# Mutating a nanobody against a DUF718 domain protein

The target was a DUF718 domain protein from *Penicillium digitatum*.

Target sequence: MAQPQPRRFAQIVHLKPSAVAAYKECHAKVWPEILQKIKECNIVDYSIYFDNDRTLFATFKYVGTDIEADMESMRSSSKMREWWNMTDGMQVG

Starting nanobody, numbered sequentially rather than by an antibody scheme: QVQLVESGGALVQPGGSLRLSCAASGFTSPIKLIRWYRQAPGKEREWVAGMLVKSGYTSYEDSVKGRFTISRDDARNTVYLQMNSLKPEDTAVYYCNVFSDRDYWGQGTQVTVSS

Predicted structure:
Amino acid sequence: MAQPQPRRFAQIVHLKPSAVAAYKECHAKVWPEILQKIKECNIVDYSIYFDNDRTLFATFKYVGTDIEADMESMRSSSKMREWWNMTDGMQVG
Amino acid sequence: QVQLVESGGALVQPGGSLRLSCAASGFTSPIKLIRWYRQAPGKEREWVAGMLVKSGYTSYEDSVKGRFTISRDDARNTVYLQMNSLKPEDTAVYYCNVFSDRDYWGQGTQVTVSS
């Protein structure tokens, strides 16, 4: 069995100009169910930096033992899919 | 008291259209998010469409994109779901959800798509 090791991940995301206001609106108060699901899937220390233009820099730490199972658990969540359908529509390509 | 009253559910043939309404009243906190959910027999309730009230940004579950449209009439404080090109798999009880200080739910309205 592979030993669990915490891993830190980073992402760069570019927002559509027309979606910047919507992004700020939904991230002013991220839905509690989203925060809870992220925690249940062993993701901690989640930070997003917005450059006040269109670029997001996100970082988080994964502390689980089976990242594929945790990702599948996230994908099975109706609330997480709702969140991603919304936020994916805000991103450039 | 907060009240959400859905209407417009009906029996329709495949390919048909329906417009669901959700009349909202009694809110003392600003409405922030408007959503439609549905629940088919034996299945979990699933999200269908949403609107961020401040920006007007709308989003849709993949299986309904291009067929369903969420909208709002601010003057009447009413939320709509326009459903076109209906399929048998759209058969469900449809629920209006409004978030302000918490989630509020309507009673549901039955949509049946069948020949």

All structures and outcomes here were computed, not measured.

## Step 1: S55G

The S55G variant showed a large loss of predicted affinity against the starting design, which remained the incumbent. In CDR2, S55 had rested against target A22 and hydrogen-bonded to target E25 through both backbone and side chain. Glycine gave no reliable binding pose, perhaps because it removed the hydroxyl and loosened the loop.

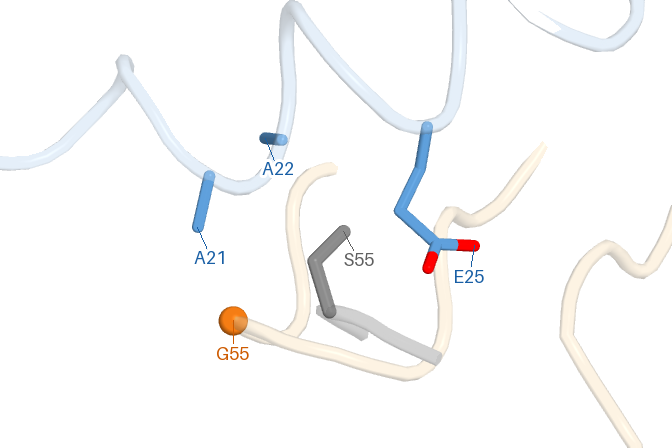
S55G beside target A21, A22 and E25, with the old side chain gray, the new one orange and target residues blue. Only one of the repeated predictions is pictured each time, with dashes for its possible hydrogen bonds; the text counts only contacts that most of the models share.

## Step 2: R35H and L52K

Compared with the incumbent, the binder carrying R35H and L52K lost much of its predicted affinity. R35 in CDR1 had formed a salt bridge with target E82, while L52 in CDR2 lay against target A22, E25, C26 and M86. The variant could not be placed confidently. Either shortening the bridging residue or charging a largely nonpolar contact could have been responsible.

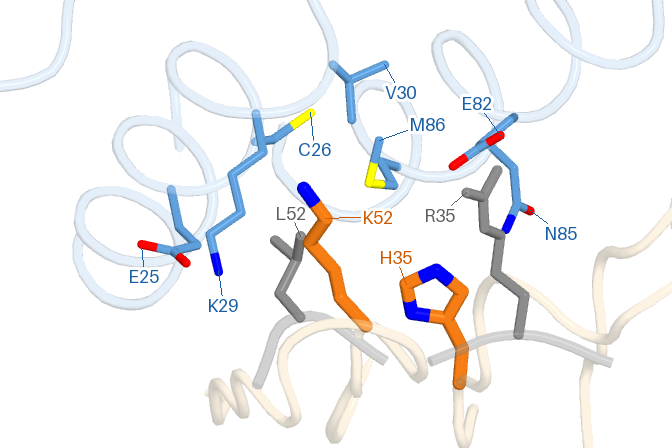
R35H and L52K with target E25, C26, E82 and M86.

## Step 3: S55N

Once S55N was made, the modelled interaction was severely undermined. No dependable pose emerged. Asparagine can donate hydrogen bonds, but its longer amide probably could not reproduce serine's fit against target E25.

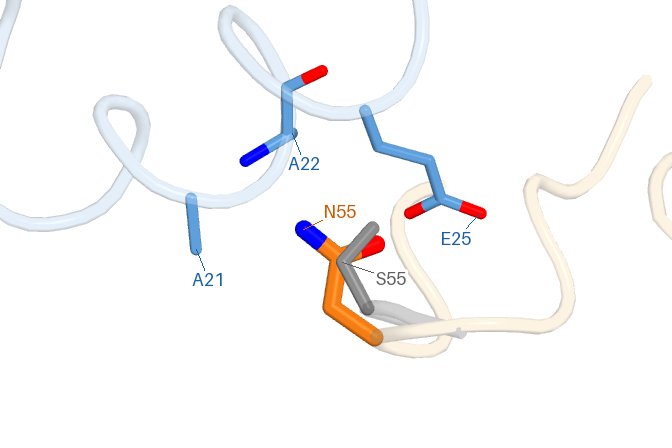
S55N overlaid on the incumbent's pose, near target A21, A22 and E25.

## Step 4: S55D and D103E

The S55D and D103E variant was predicted to engage the target far less strongly than the incumbent. Its pose was uncertain. Aspartate replaced a hydrogen-bond donor with a negative charge beside target E25, a plausible repulsion. D103 in CDR3 already lay near the like-charged target E33, and glutamate kept that charge.

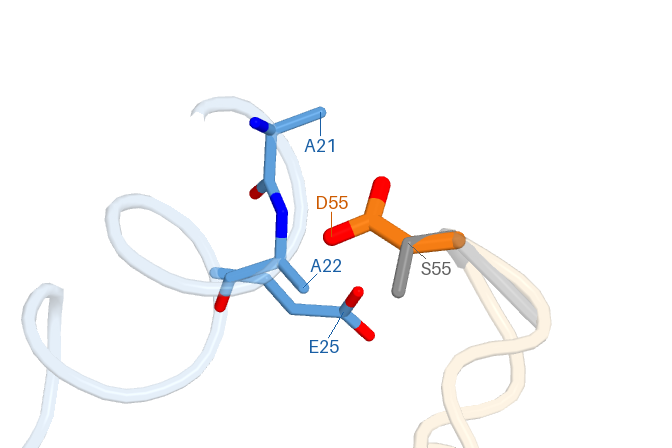
S55D overlaid on the incumbent's pose, near target A21, A22 and E25.

## Step 5: Y57W

Tighter binding was computed for Y57W, which became the incumbent. Y57 in CDR2 had contacted target A22, M86 and M90, hydrogen-bonding to both methionine backbones. Tryptophan kept the bond to M86 and covered target A19, A22, G89 and M90. Its broader ring apparently outweighed the loss of the M90 bond and of another between framework Y37 and target E82.

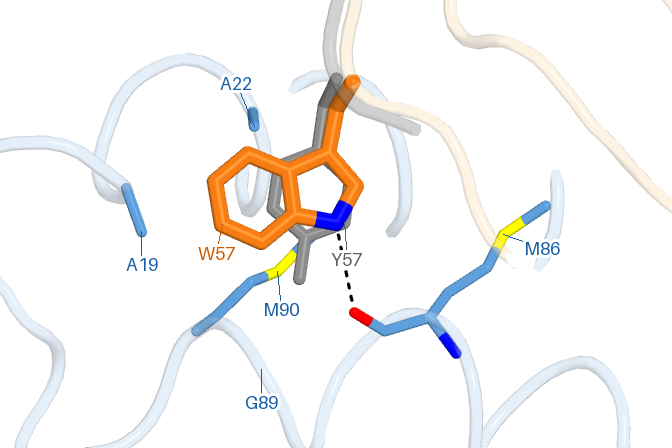
Y57W with target A19, A22, M86, G89 and M90.

## Step 6: R35W

Predicted affinity fell steeply for the R35W variant. No credible pose was found. A bulky, neutral ring could not replace arginine's salt bridge to target E82, suggesting that this site favored a positive charge.

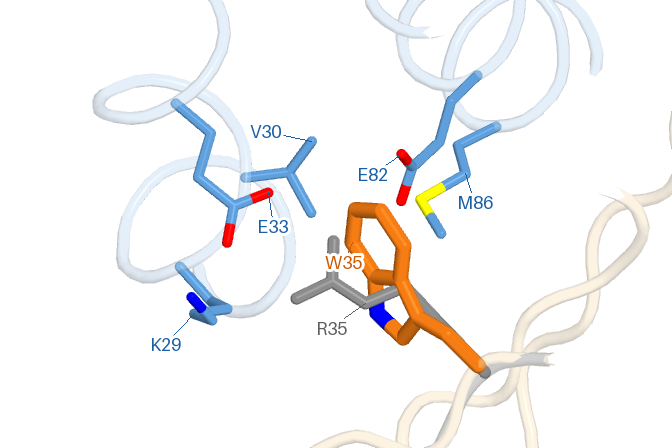
R35W overlaid on the incumbent's pose, near target E33, E82 and M86.

## Step 7: L33D and S55Y

Relative to the incumbent, the binder carrying L33D and S55Y showed a large drop in predicted affinity. L33 in CDR1 had no steady target contact at this stage, whereas S55 still bonded to target E25. Tyrosine may have crowded that site, but without a trustworthy pose the mutations could not be separated.

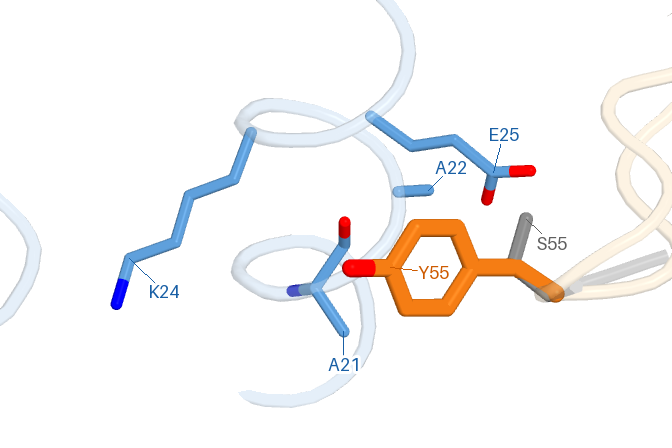
S55Y overlaid on the incumbent's pose, near target A21, A22, K24 and E25.

## Step 8: S59Y and F99W

With S59Y and F99W made, the modelled interaction was strengthened, and both were carried forward. S59 in CDR2 had touched only target M86. Tyrosine added contacts with target W31 and E82, including a hydrogen bond to E82. In CDR3, F99 had lacked a steady partner, whereas tryptophan met target K29, W31 and P32. Binder Y37 also regained its bond to E82. Fuller aromatic coverage around W31 plausibly helped.

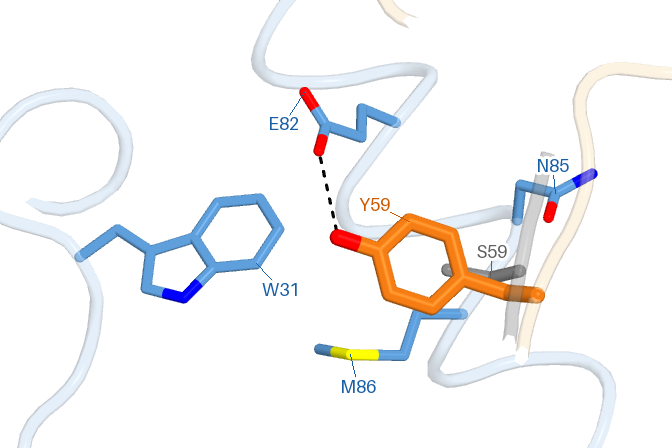
S59Y with target W31, E82, N85 and M86.

## Step 9: K32H and W57Y

The K32H and W57Y variant was predicted to engage the target more strongly and became the incumbent. K32 in CDR1 had only grazed target E25, while histidine settled against target K29. The restored Y57 traded contacts with target A19 and G89 for packing against M86, and framework W47 gained contact with target R81. Neither mutation could be credited alone, so tyrosine was not shown to surpass tryptophan.

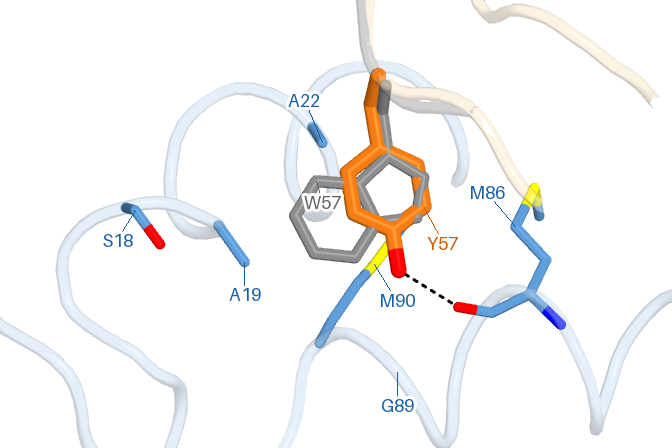
W57Y with target A19, A22, M86, G89 and M90.

## Step 10: W99F

Essentially unaltered binding was computed for W99F, and the incumbent kept W99. Phenylalanine now reached the same target residues, K29, W31 and P32, so either ring seemed adequate. This pointed to S59Y as the likelier source of the gain in step 8, although the background had since changed.

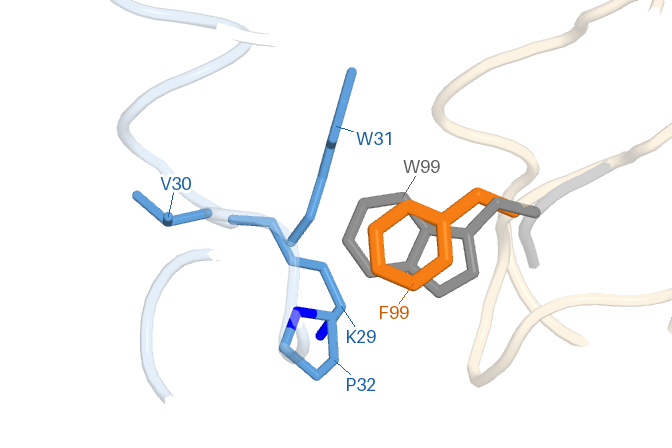
W99F with target K29, V30, W31 and P32.

## Step 11: R35K and Y57H

The variant with R35K and Y57H lost predicted affinity. Lysine preserved the salt bridge to target E82. Histidine kept the hydrogen bond to the backbone of target M86 but no longer packed against that residue. Binder Y37 also lost its bond to E82, and binder W47 its contact with target R81. Either substitution might have loosened this region.

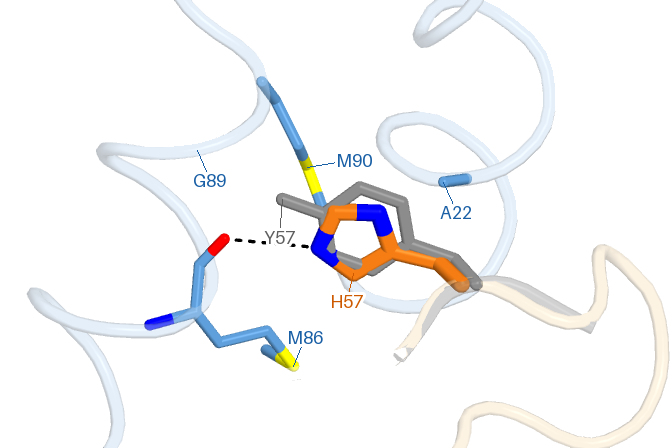
Y57H with target A22, M86, G89 and M90.

## Step 12: L52D

Compared with the incumbent, the binder carrying L52D suffered a large loss of predicted affinity. It had no well-defined pose. Leucine had covered target A22, C26 and M86 alongside E25, so aspartate probably both removed hydrophobic packing and brought like charges together.

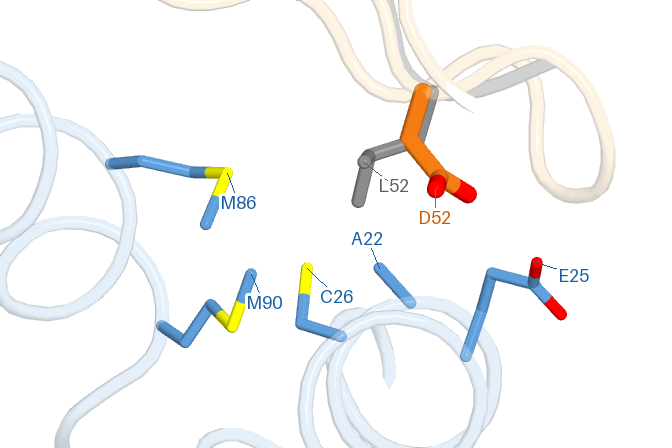
L52D with target A22, E25, C26, M86 and M90.

## Step 13: W99S and D103K

Once W99S and D103K were made, the modelled interaction was weakened. Serine gave up the ring's contacts with target K29, W31 and P32. K103 turned a likely repulsion from target E33 into a salt bridge, but approached the positive target K79. The binder's Y37 bond to target E82 and W47 contact with target R81 also disappeared. The new bridge apparently could not offset these costs.

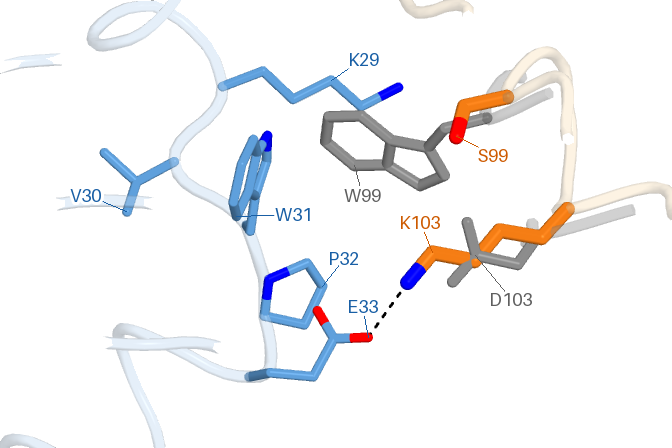
W99S and D103K with target K29, W31, P32 and E33.

## Step 14: L33K and L52A

The L33K and L52A variant was predicted to engage the target much less strongly than the incumbent. Its placement was unresolved. Lysine put a charge where binder L33 had touched target W31, and alanine removed most of the side chain covering target C26 and M86. Either could have disrupted nonpolar packing.

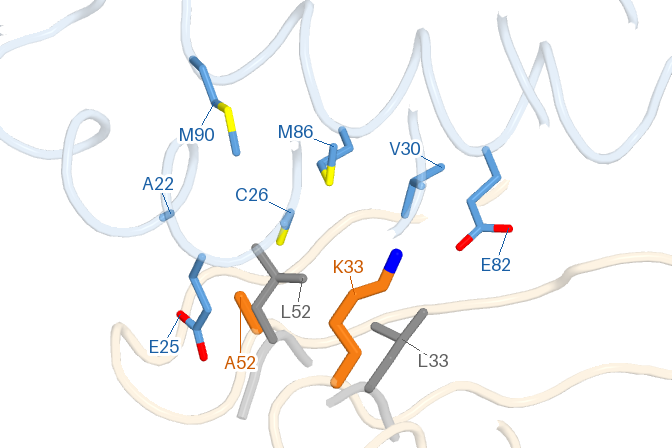
L33K and L52A with target A22, C26, V30 and M86.

## Step 15: Y59L

Far weaker binding was computed for Y59L. No convincing pose remained. Leucine lacked the ring that had met target W31 and M86, and the hydroxyl that had bonded to target E82. Since serine had been tolerated earlier, leucine's branched, nonpolar shape may also have fitted poorly.

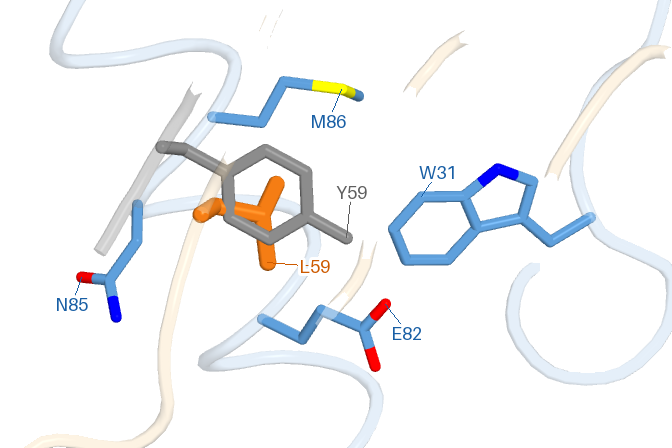
Y59L with target W31, E82, N85 and M86.

## Step 16: L33I and S55F

The variant with L33I and S55F showed lower predicted affinity. Isoleucine still touched target W31. Phenylalanine lay against target A21, A22 and E25 but lost serine's hydrogen bonds, a likely cost. Binder K54 gained a salt bridge to E25 and binder R35 packed against target E82, but binder H32, Y37 and W47 each lost an interaction.

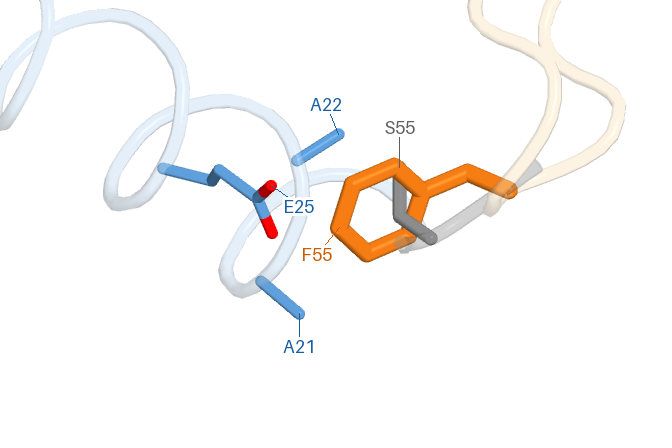
S55F with target A21, A22 and E25.

## Step 17: K54G

Relative to the incumbent, the binder carrying K54G showed no real change in predicted affinity, and K54 was retained. Glycine lost lysine's packing against target E25 but kept the backbone hydrogen bond, suggesting that this CDR2 position contributed mainly through its main chain.

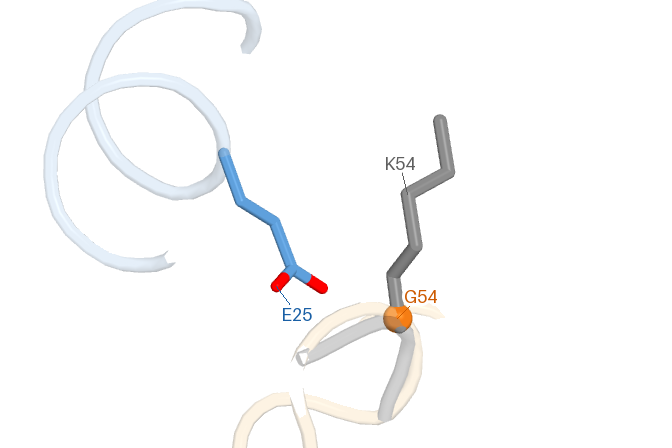
K54G with target E25.

## Step 18: S55K and W99L

With S55K and W99L made, the modelled interaction was greatly undermined. K55 touched only target A21, losing serine's bonds to E25. L99 merely brushed target W31, where tryptophan had spanned K29, W31 and P32, and binder Y59 also lost contact with W31. Both sites were therefore plausible contributors.

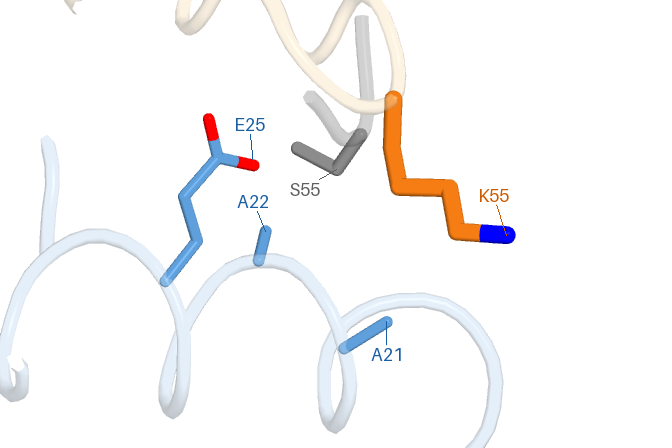
S55K with target A21, A22 and E25.

## Step 19: S55K

The S55K variant alone was predicted to engage the target far less strongly than the incumbent. Lysine kept contact with target A21 and the backbone bond to E25, but lost the side-chain bond and the contact with A22. Despite its complementary charge it formed no salt bridge, suggesting that fit mattered more than charge here.

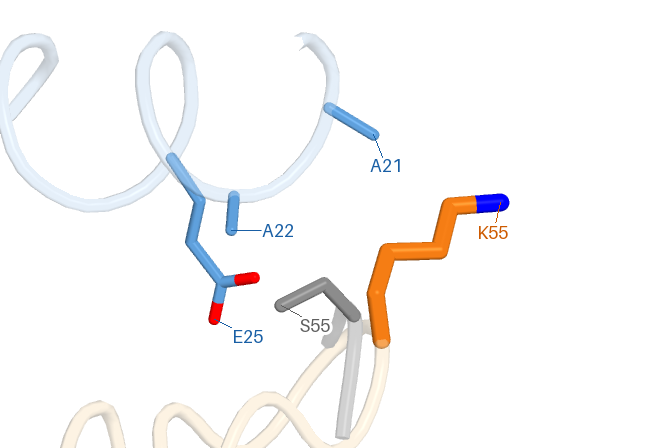
S55K with target A21, A22 and E25.

## The resulting design

The best design came from step 9. It differed from the start by K32H, S59Y and F99W, and had far better predicted binding and a confidently modelled interface.

Final sequence: QVQLVESGGALVQPGGSLRLSCAASGFTSPIHLIRWYRQAPGKEREWVAGMLVKSGYTYYEDSVKGRFTISRDDARNTVYLQMNSLKPEDTAVYYCNVWSDRDYWGQGTQVTVSS

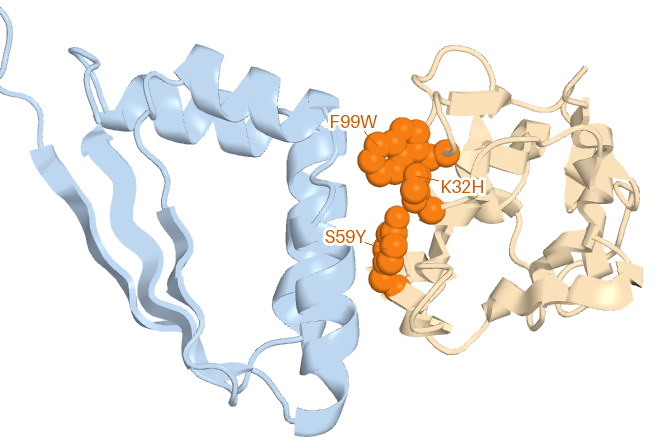
The final complex, with the target pale blue, the binder pale orange and side chains that differ from the start as orange spheres.

## What the target wanted

The predictions favored a closely fitted CDR2. Binder position 55 needed the small hydroxyl of serine beside target E25, and every variant replacing it fared worse. Position 52 suited hydrophobic leucine against target A22, C26 and M86. Position 57 suited tyrosine or tryptophan near target M86 and M90, while position 54 could lose its side chain.

Around target E82, the predictions favored a salt bridge from binder R35 and hydrogen bonds from binder Y37 and Y59, with binder W47 packed alongside. Target K29, W31 and P32 were well covered by tryptophan or phenylalanine at binder position 99. Binder H32 and L33 lay nearby, though neither was tested alone.

The changes to avoid were charge at binder position 52, replacement of S55, tryptophan at 35, leucine at 59 and, on the evidence of paired mutations only, loss of the ring at 99.